Designing a minibinder against an endonuclease from Candidatus Nealsonbacteria

Target endonuclease sequence: MKEKLNVAREKLLGLYGIGPETADTILLYALDRPTFVIDAYTQKLVKKEKIAKNLEYNYLKQLFEENLPKDTILFQSFHTLIIVDQKGREGSMMRIV

Starting binder sequence: MTVRQRLLRIELRLLAIYFPDDPEGAREHLRRLSESVPAEDAELLKPYEGKSWSEIRAEARAEEAAQ

Backbone model:
């Protein structure tokens, strides 16, 4: 059976200087575990929408996880939507090719 | 409005804006949300049940422009 999420996350954080964002990205997208990823685009959204003043990684991760359905697919989809939206606001650089 | 409901509204707005790029994905996402949210939040999804996607997108873009 799979390890508990907390244990798996702690093991990743202990490897090769892997930080929280990278660990959560691996857990969410590669290992299909329901952990939300906080990146610069998430922080931009939070600031723009005035969801919170505190932008620290663990604070925002907990805030999103407590307030979204705990579902790996929904977490992946919302994270992707936030990235696409915030990159589009930066001038649509990702769409022009 | 609660933080949970604010995040849901943001998610639905983003889904509506990007719906034309992936209509099947957008429908699946909305369906999965409706199955996962608390009953009290289901009220936020009701507009999406009775309107065409062109109406929903127009409303989302109007809301975006008003910010």
């Amino acid at each position: 059976m799979k390890e508990k999420l907390n244990v798996a996350r702690e093991k990743l954080l202990g490897l090769y200087g892997i930080g929280p964002e990278t660990a959560d990205t691996i857990l969410l997208y590669a290992l299909d575990r329901p952990t939300f990823v906080i990146d610069a685009y998430t922080q931009k959204l939070v600031k723009k929408e005035k969801i919170a003043k505190n932008l620290e990684y663990n604070y925002l991760k907990q805030l999103f996880e407590e307030n979204l359905p705990k579902d790996t697919i929904l977490f992946q989809s919302f994270h992707t939507l936030i990235i696409v939206d915030q990159k589009g606001r930066e001038g649509s650089m990702m769409r022009i090719v | 409005m609660t933080v949970r409901q604010r995040l849901l509204r943001i998610e639905l707005r983003l889904l509506a804006i990007y719906f034309p790029d992936d209509p099947e994905g957008a429908r699946e996402h909305l369906r999965r949300l409706s199955e996962s949210v608390p009953a009290e939040d289901a009220e936020l999804l009701k507009p999406y049940e009775g309107k065409s996607w062109s109406e929903i997108r127009a409303e989302a873009r109007a809301e975006e422009a008003a910010q």

Every structure and binding effect described here is a computational prediction, not a measurement.

1. What happens when binder Glu11 goes to Val and Leu14 to Phe in helix 1, and loop residue Gln67 to Tyr? Result: Predicted binding is much weaker, so the starting binder remains the parent sequence. Val11 keeps the contact with target Phe78, and Tyr67 finds no stable partner. Phe14 adds target Leu45 and Phe78 to the leucine's contacts with Leu81, Ile82 and Asp85, but binder Ile10 loses Leu45. The ring may crowd its neighbour, though no edit is isolated.

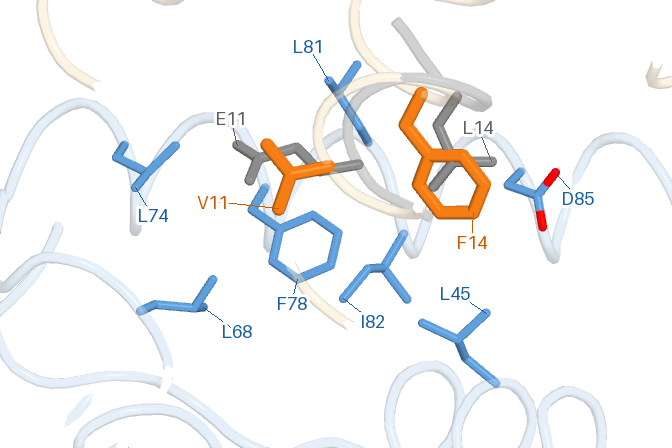
Leu14 to Phe and Glu11 to Val near target Leu45, Phe78 and Leu81, with old side chains gray, new ones orange and target residues blue. Here and below, any dashes link polar atoms that lie close in one sampled model; the description keeps to bonds found in a majority of the models.

2. How does a candidate fare with Val3 to Ile and Glu11 to Phe in helix 1, plus Ser36 to Met in helix 2? Result: Computed binding goes up, and this becomes the parent sequence. Glu11 touched only target Phe78, whereas Phe11 also reaches Leu74, Ser77 and Leu81, a mostly nonpolar patch that plausibly suits a ring better than a charge. Met36 adds target Asp71 to its contact with Pro69, and Ile3 keeps the valine's partners. The gain belongs to the edits as a set.

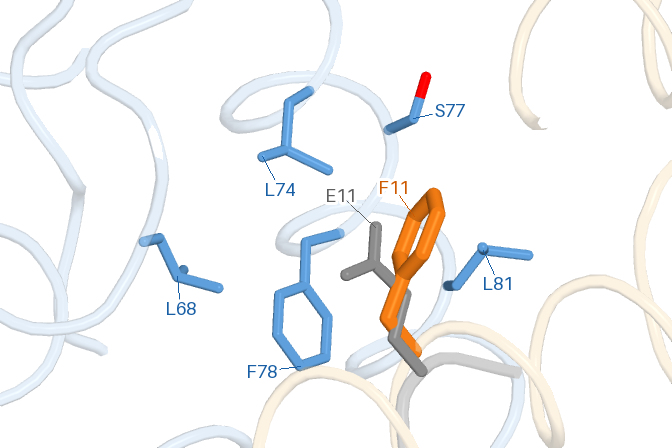
Glu11 to Phe, with target Leu74, Ser77, Phe78 and Leu81.

3. What does Arg32 to Phe, in binder helix 2, do alone? Result: The edit is predicted to be strongly deleterious and is dropped. Arg32 forms a salt bridge with target Asp71 and rests against Ile73, while Phe32 only lies against Asp71. Leaving a carboxylate beside a nonpolar ring instead of a positive charge probably accounts for the loss.

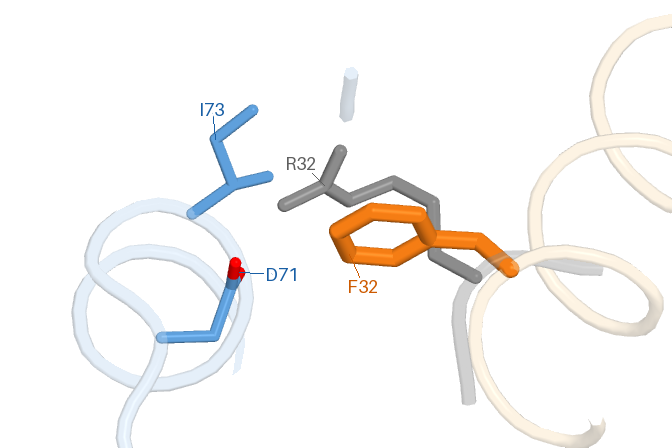
Arg32 to Phe, with target Asp71 and Ile73.

4. What follows from combining Leu14 to Thr and Tyr18 to Lys in helix 1 with Arg32 to Lys? Result: Computed binding goes down sharply, and the parent sequence stays. The short, polar Thr14 loses target Leu81 and Ile82, a plausible cost. Lys18 still lies against target Val84 and Asp85 but lacks the tyrosine's hydrogen bond to Asp85. Lys32 keeps the salt bridge to target Asp71 and lets go of Ile73.

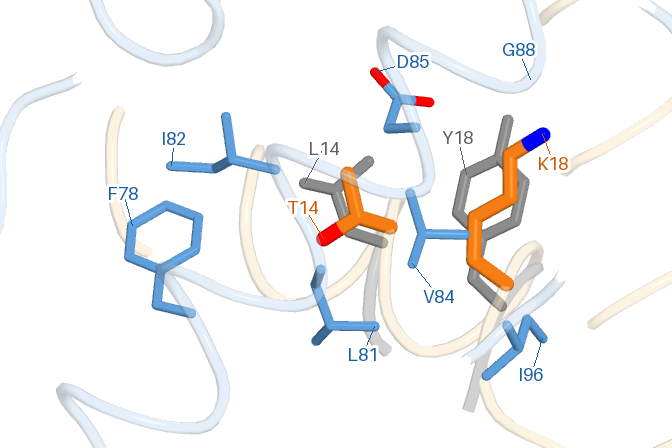
Tyr18 to Lys and Leu14 to Thr, with target Leu81, Ile82, Val84 and Asp85.

5. What is the effect of Tyr18 to Lys by itself? Result: Predicted binding is stronger, and the edit enters the parent sequence. Lys18 keeps its contacts with target Val84 and Asp85, and this time a salt bridge to Asp85 replaces the hydrogen bond. The charge pairing seems to outweigh a lost hydrogen bond from binder His29 to target Ser77. This points to Thr14, Lys32 or both as the trouble in candidate 4.

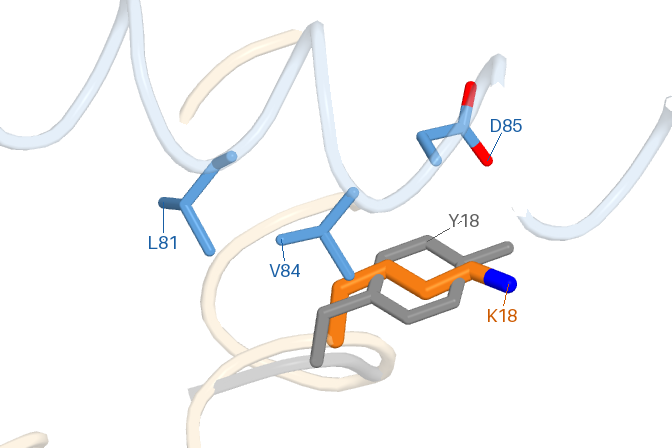
Tyr18 to Lys, with target Leu81, Val84 and Asp85.

6. How do Leu14 to Gln, Arg32 to Met and, in the loop after helix 1, Phe19 to Tyr affect the binder? Result: Together they are predicted to be highly deleterious, and none is kept. Gln14 retains the leucine's contacts but puts a polar amide against target Leu81 and Ile82. Tyr19 leaves target Leu81 without finding a steady alternative, and uncharged Met32 cannot form the salt bridge to Asp71. Any of these could contribute.

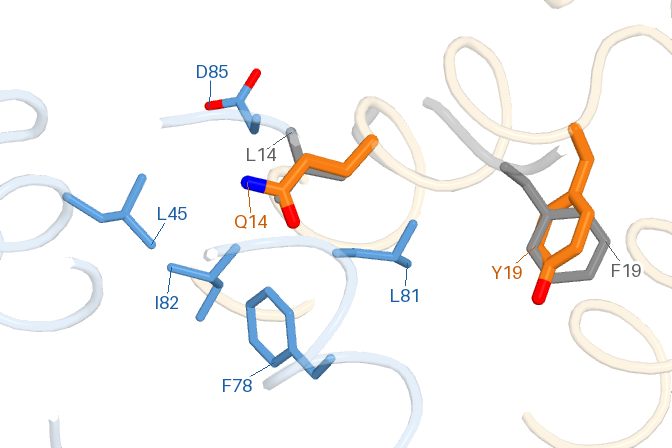
Leu14 to Gln and Phe19 to Tyr, with target Leu81, Ile82 and Asp85.

7. What comes of Ile10 to Phe and Arg13 to Asn in helix 1, along with Met36 to Asn? Result: Predicted binding is far weaker, leaving the parent sequence unchanged. Phe10 keeps target Glu49 and Ile51 but loses Leu45 and Phe78, suggesting that the ring fits poorly where isoleucine sat. Asn13 gives up the salt bridge to target Glu49. Asn36 trades packing against target Pro69, Asp71 and Leu74 for a hydrogen bond to Asp71.

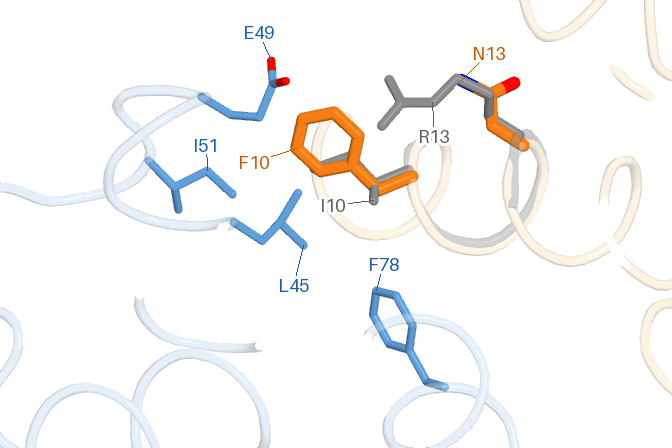
Ile10 to Phe and Arg13 to Asn, with target Leu45, Glu49, Ile51 and Phe78.

8. Where does a candidate stand with Arg4 to Ser in helix 1, Ile10 to Ala and Arg32 to Tyr? Result: Computed binding goes down steeply, and the candidate is set aside. Tiny Ala10 loses target Leu45, Ile51 and Phe78, probably leaving a nonpolar gap. Tyr32 reaches target Val97 but exchanges the Asp71 salt bridge for a hydrogen bond. Ser4 gains hydrogen bonds to target Asn67, which apparently do not compensate.

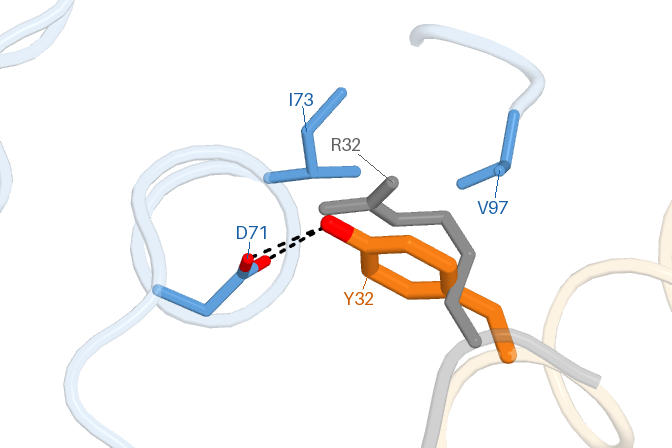
Arg32 to Tyr, with target Asp71, Ile73 and Val97.

9. What do Leu7 to Ile, Ile10 to Val and Lys18 to Glu, all in helix 1, do together? Result: Predicted binding is much weaker, so the parent sequence holds. Ile7 adds target Ile51, Asn67 and Phe78 to its contacts with Phe64 and Leu68, while Val10 loses Ile51. Glu18 replaces the salt bridge to target Asp85 with neighbouring negative charges. That repulsion is the likeliest cause, though it is not tested alone.

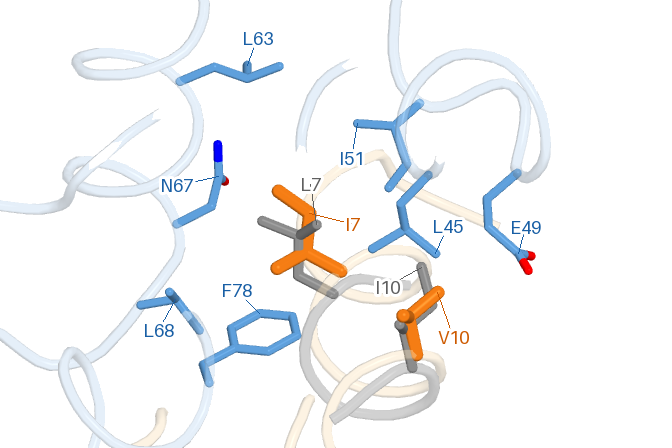
Leu7 to Ile and Ile10 to Val, with target Leu45, Ile51, Leu68 and Phe78.

10. How does the binder respond to His29 to Arg in helix 2? Result: This edit is predicted to be strongly deleterious and is not retained. His29 only grazes target Ile73 and Ser77, and Arg29 only grazes Val97, so local contacts do not explain the drop. Elsewhere, binder Lys18 loses its salt bridge to target Asp85, which may indicate an indirect effect.

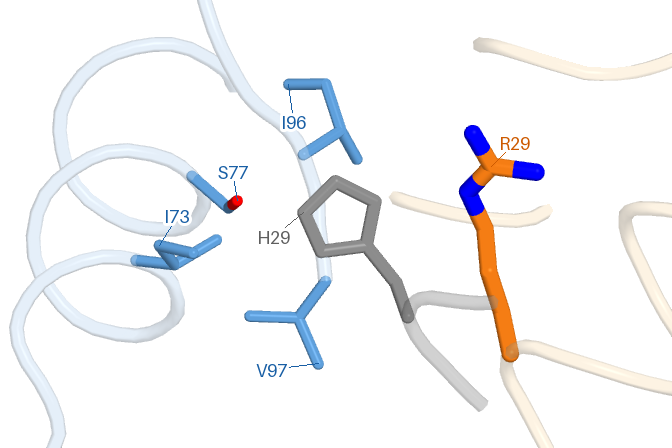
His29 to Arg, with target Ile73, Ser77 and Val97.

11. What is the outcome of Arg4 to Ala, Leu7 to Phe and Arg32 to Tyr? Result: Computed binding goes down by a wide margin, and the parent sequence stays. Ala4 still touches target Asn67, and Phe7 spreads from Phe64 and Leu68 onto Ile51, Leu63, Asn67 and Phe78. Tyr32 again has a hydrogen bond in place of the salt bridge to target Asp71. Given candidate 3, losing the arginine is a reasonable suspect.

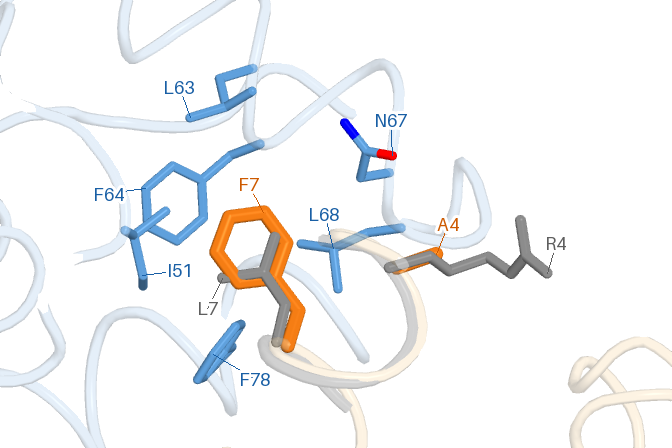
Leu7 to Phe and Arg4 to Ala, with target Ile51, Leu63, Phe64, Asn67 and Leu68.

12. What happens with Ile3 to Met, Phe11 to Leu and, in helix 2, Leu33 to Ile? Result: Predicted binding is weaker, and these edits are discarded. Met3 gains target Ile51, but the smaller Leu11 loses Ser77 and Leu81, and Ile33 slips off Leu74. Thinner coverage of this nonpolar patch may explain the decline.

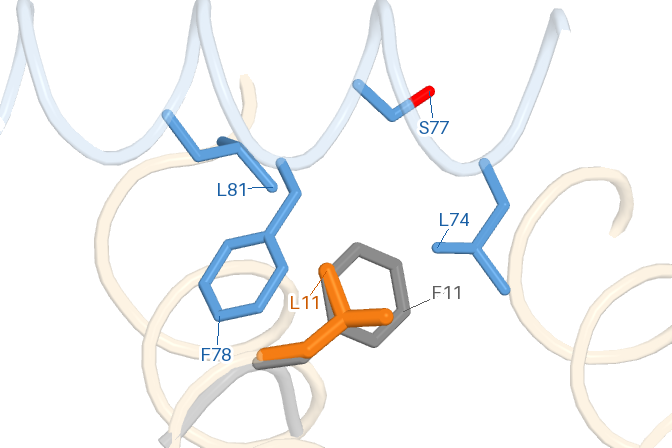
Phe11 to Leu, with target Leu74, Ser77, Phe78 and Leu81.

13. How does a candidate do with Leu7 to Phe, Phe19 to Tyr and, in helix 3, Ala42 to Lys? Result: The combination is predicted to be beneficial and becomes the parent sequence. Phe7 keeps target Phe64 and Leu68 and adds Ile51, Leu63 and Asn67. Tyr19 moves from target Leu81 to Ile96 and Val97, hydrogen bonding to the Val97 backbone. Position 42 has no stable contact before or after. Phe7 and Tyr19 each appeared earlier in losing candidates that lacked Arg32, so their value may depend on context, and neither can be credited alone.

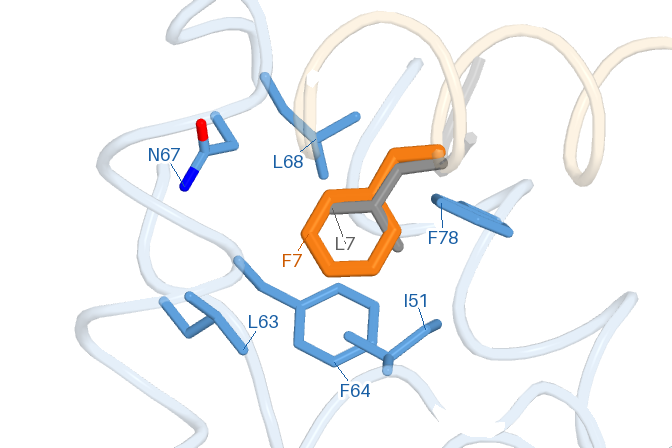
Leu7 to Phe, with target Ile51, Leu63, Phe64, Asn67 and Leu68.

14. What follows from Phe7 to Tyr, His29 to Asn and Met36 to Gln? Result: Predicted binding is far weaker, and the parent sequence is retained. Tyr7 loses target Leu63 and brings a hydroxyl into largely nonpolar surroundings. Gln36 gains a hydrogen bond to target Asp71 but loses Leu74. Asn29 turns to target Leu74 and Ser77, and the hydrogen bonds from binder positions 19 and 29 to the Val97 backbone both disappear, which may add to the cost.

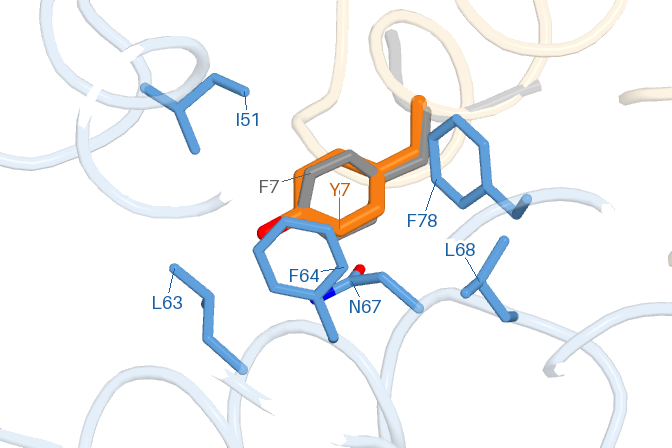
Phe7 to Tyr, with target Ile51, Leu63, Phe64 and Leu68.

15. What does Ile10 to Pro do on its own? Result: Computed binding goes down, so Ile10 stays. Pro10 keeps target Leu45 and Glu49 but loses Phe78, and binder Ile3, Arg6 and Phe11 also shed contacts. Proline cannot donate a backbone hydrogen bond, so it may distort helix 1.

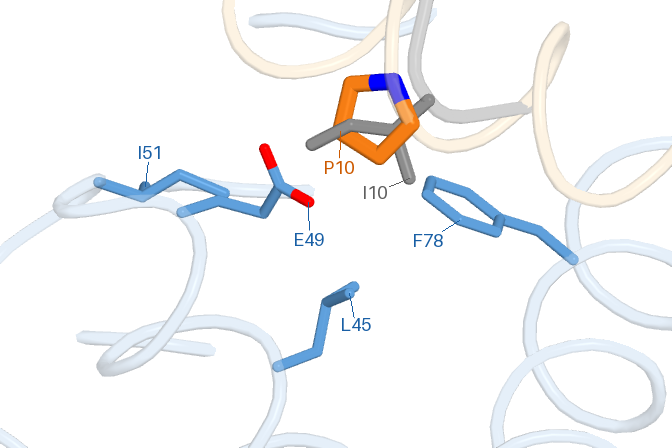
Ile10 to Pro, with target Leu45, Glu49 and Phe78.

16. What is the effect of Ile3 to Val, which restores the starting residue? Result: The edit is predicted to be neutral, and the parent sequence keeps Ile3. Both side chains lie against target Leu63 and Asn67. The extra carbon seems to matter little, suggesting that the gain in candidate 2 came mainly from Phe11, Met36 or both.

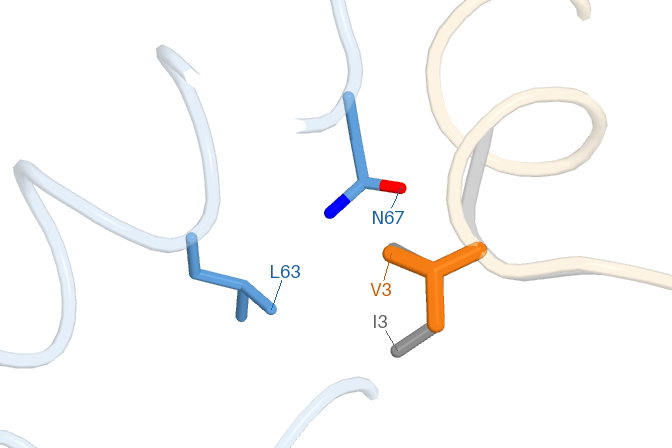
Ile3 to Val, with target Leu63 and Asn67.

17. How do Phe7 to Met, Phe11 to Tyr and Leu33 to Tyr fare together? Result: Predicted binding is about the same, and the parent sequence stands. Met7 loses target Leu63 and Asn67 but gains Phe78. Tyr11 keeps the ring's contacts and adds a hydrogen bond to target Ser77, while Tyr33 adds Pro69. Binder Tyr19 loses its hydrogen bond to target Val97, so gains and losses may cancel.

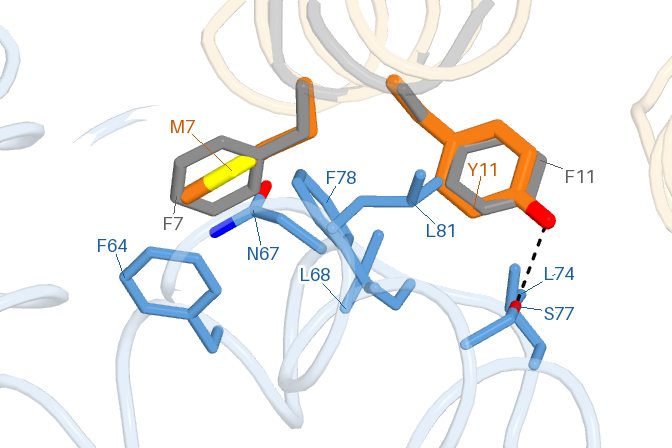
Phe7 to Met and Phe11 to Tyr, with target Phe64, Leu68, Ser77 and Phe78.

18. What comes of Arg4 to Met, Phe7 to Met and Leu33 to Phe? Result: Computed binding goes down greatly, and none of the edits is adopted. Met4 stays on target Asn67 and adds a backbone hydrogen bond, Phe33 stays on Leu74, and Met7 loses Ile51 and Asn67. Binder Tyr19 again loses its hydrogen bond to target Val97. Since candidate 17 tolerates Met7 and that same loss, the contacts do not clearly explain so large a drop.

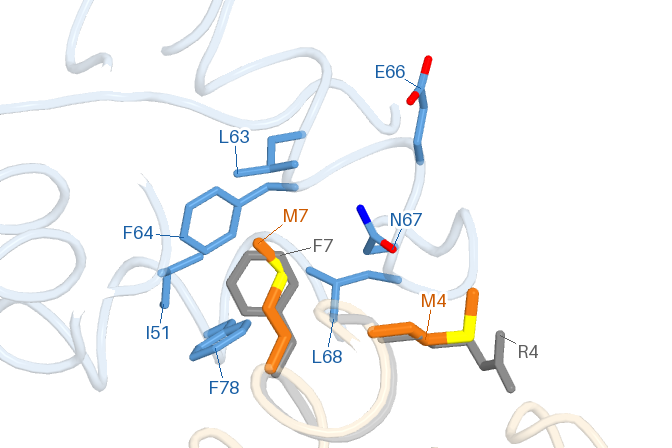
Phe7 to Met and Arg4 to Met, with target Ile51, Leu63, Phe64 and Asn67.

The best design overall is candidate 13, with a confidently modelled interface and much stronger predicted binding than the start. It carries Val3 to Ile, Leu7 to Phe, Glu11 to Phe, Tyr18 to Lys, Phe19 to Tyr, Ser36 to Met and Ala42 to Lys.

Final binder sequence: MTIRQRFLRIFLRLLAIKYPDDPEGAREHLRRLSEMVPAEDKELLKPYEGKSWSEIRAEARAEEAAQ

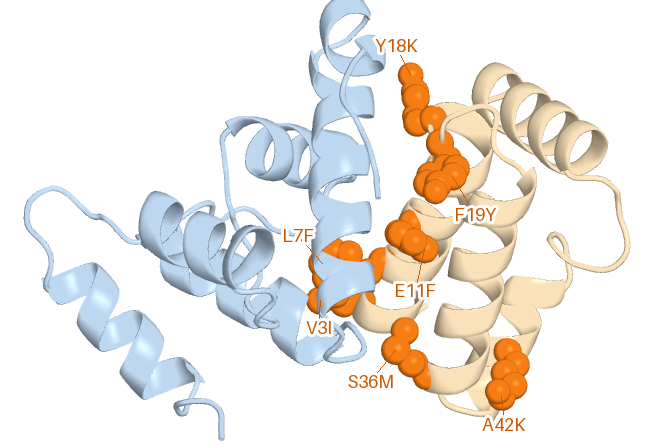
The final complex, with the target pale blue, the binder pale orange and side chains that differ from the start as orange spheres.

The predictions favor a nonpolar face on binder helix 1. It has a large hydrophobic residue at position 7 against target Ile51, Phe64 and Leu68, and an aromatic ring at 11 against Leu74, Phe78 and Leu81. Ile10 lies against target Leu45 and Phe78, and Leu14 against Leu81 and Ile82. Every candidate that changes position 10 or 14 has weaker predicted binding, though most carry other edits too. Position 3 accepts Val or Ile.

Around this face, the predictions favor positive charges opposite the target's acids: Lys18 for Asp85, Arg32 for Asp71 and, with less direct support, Arg13 for Glu49. Binder Tyr19 and His29 hold the backbone of target Val97, and Met36 covers Pro69 and Leu74. The models argue against proline at position 10, a ring at 32 and arginine at 29, and less directly against an acid at 18 or polar side chains at 14 and 36.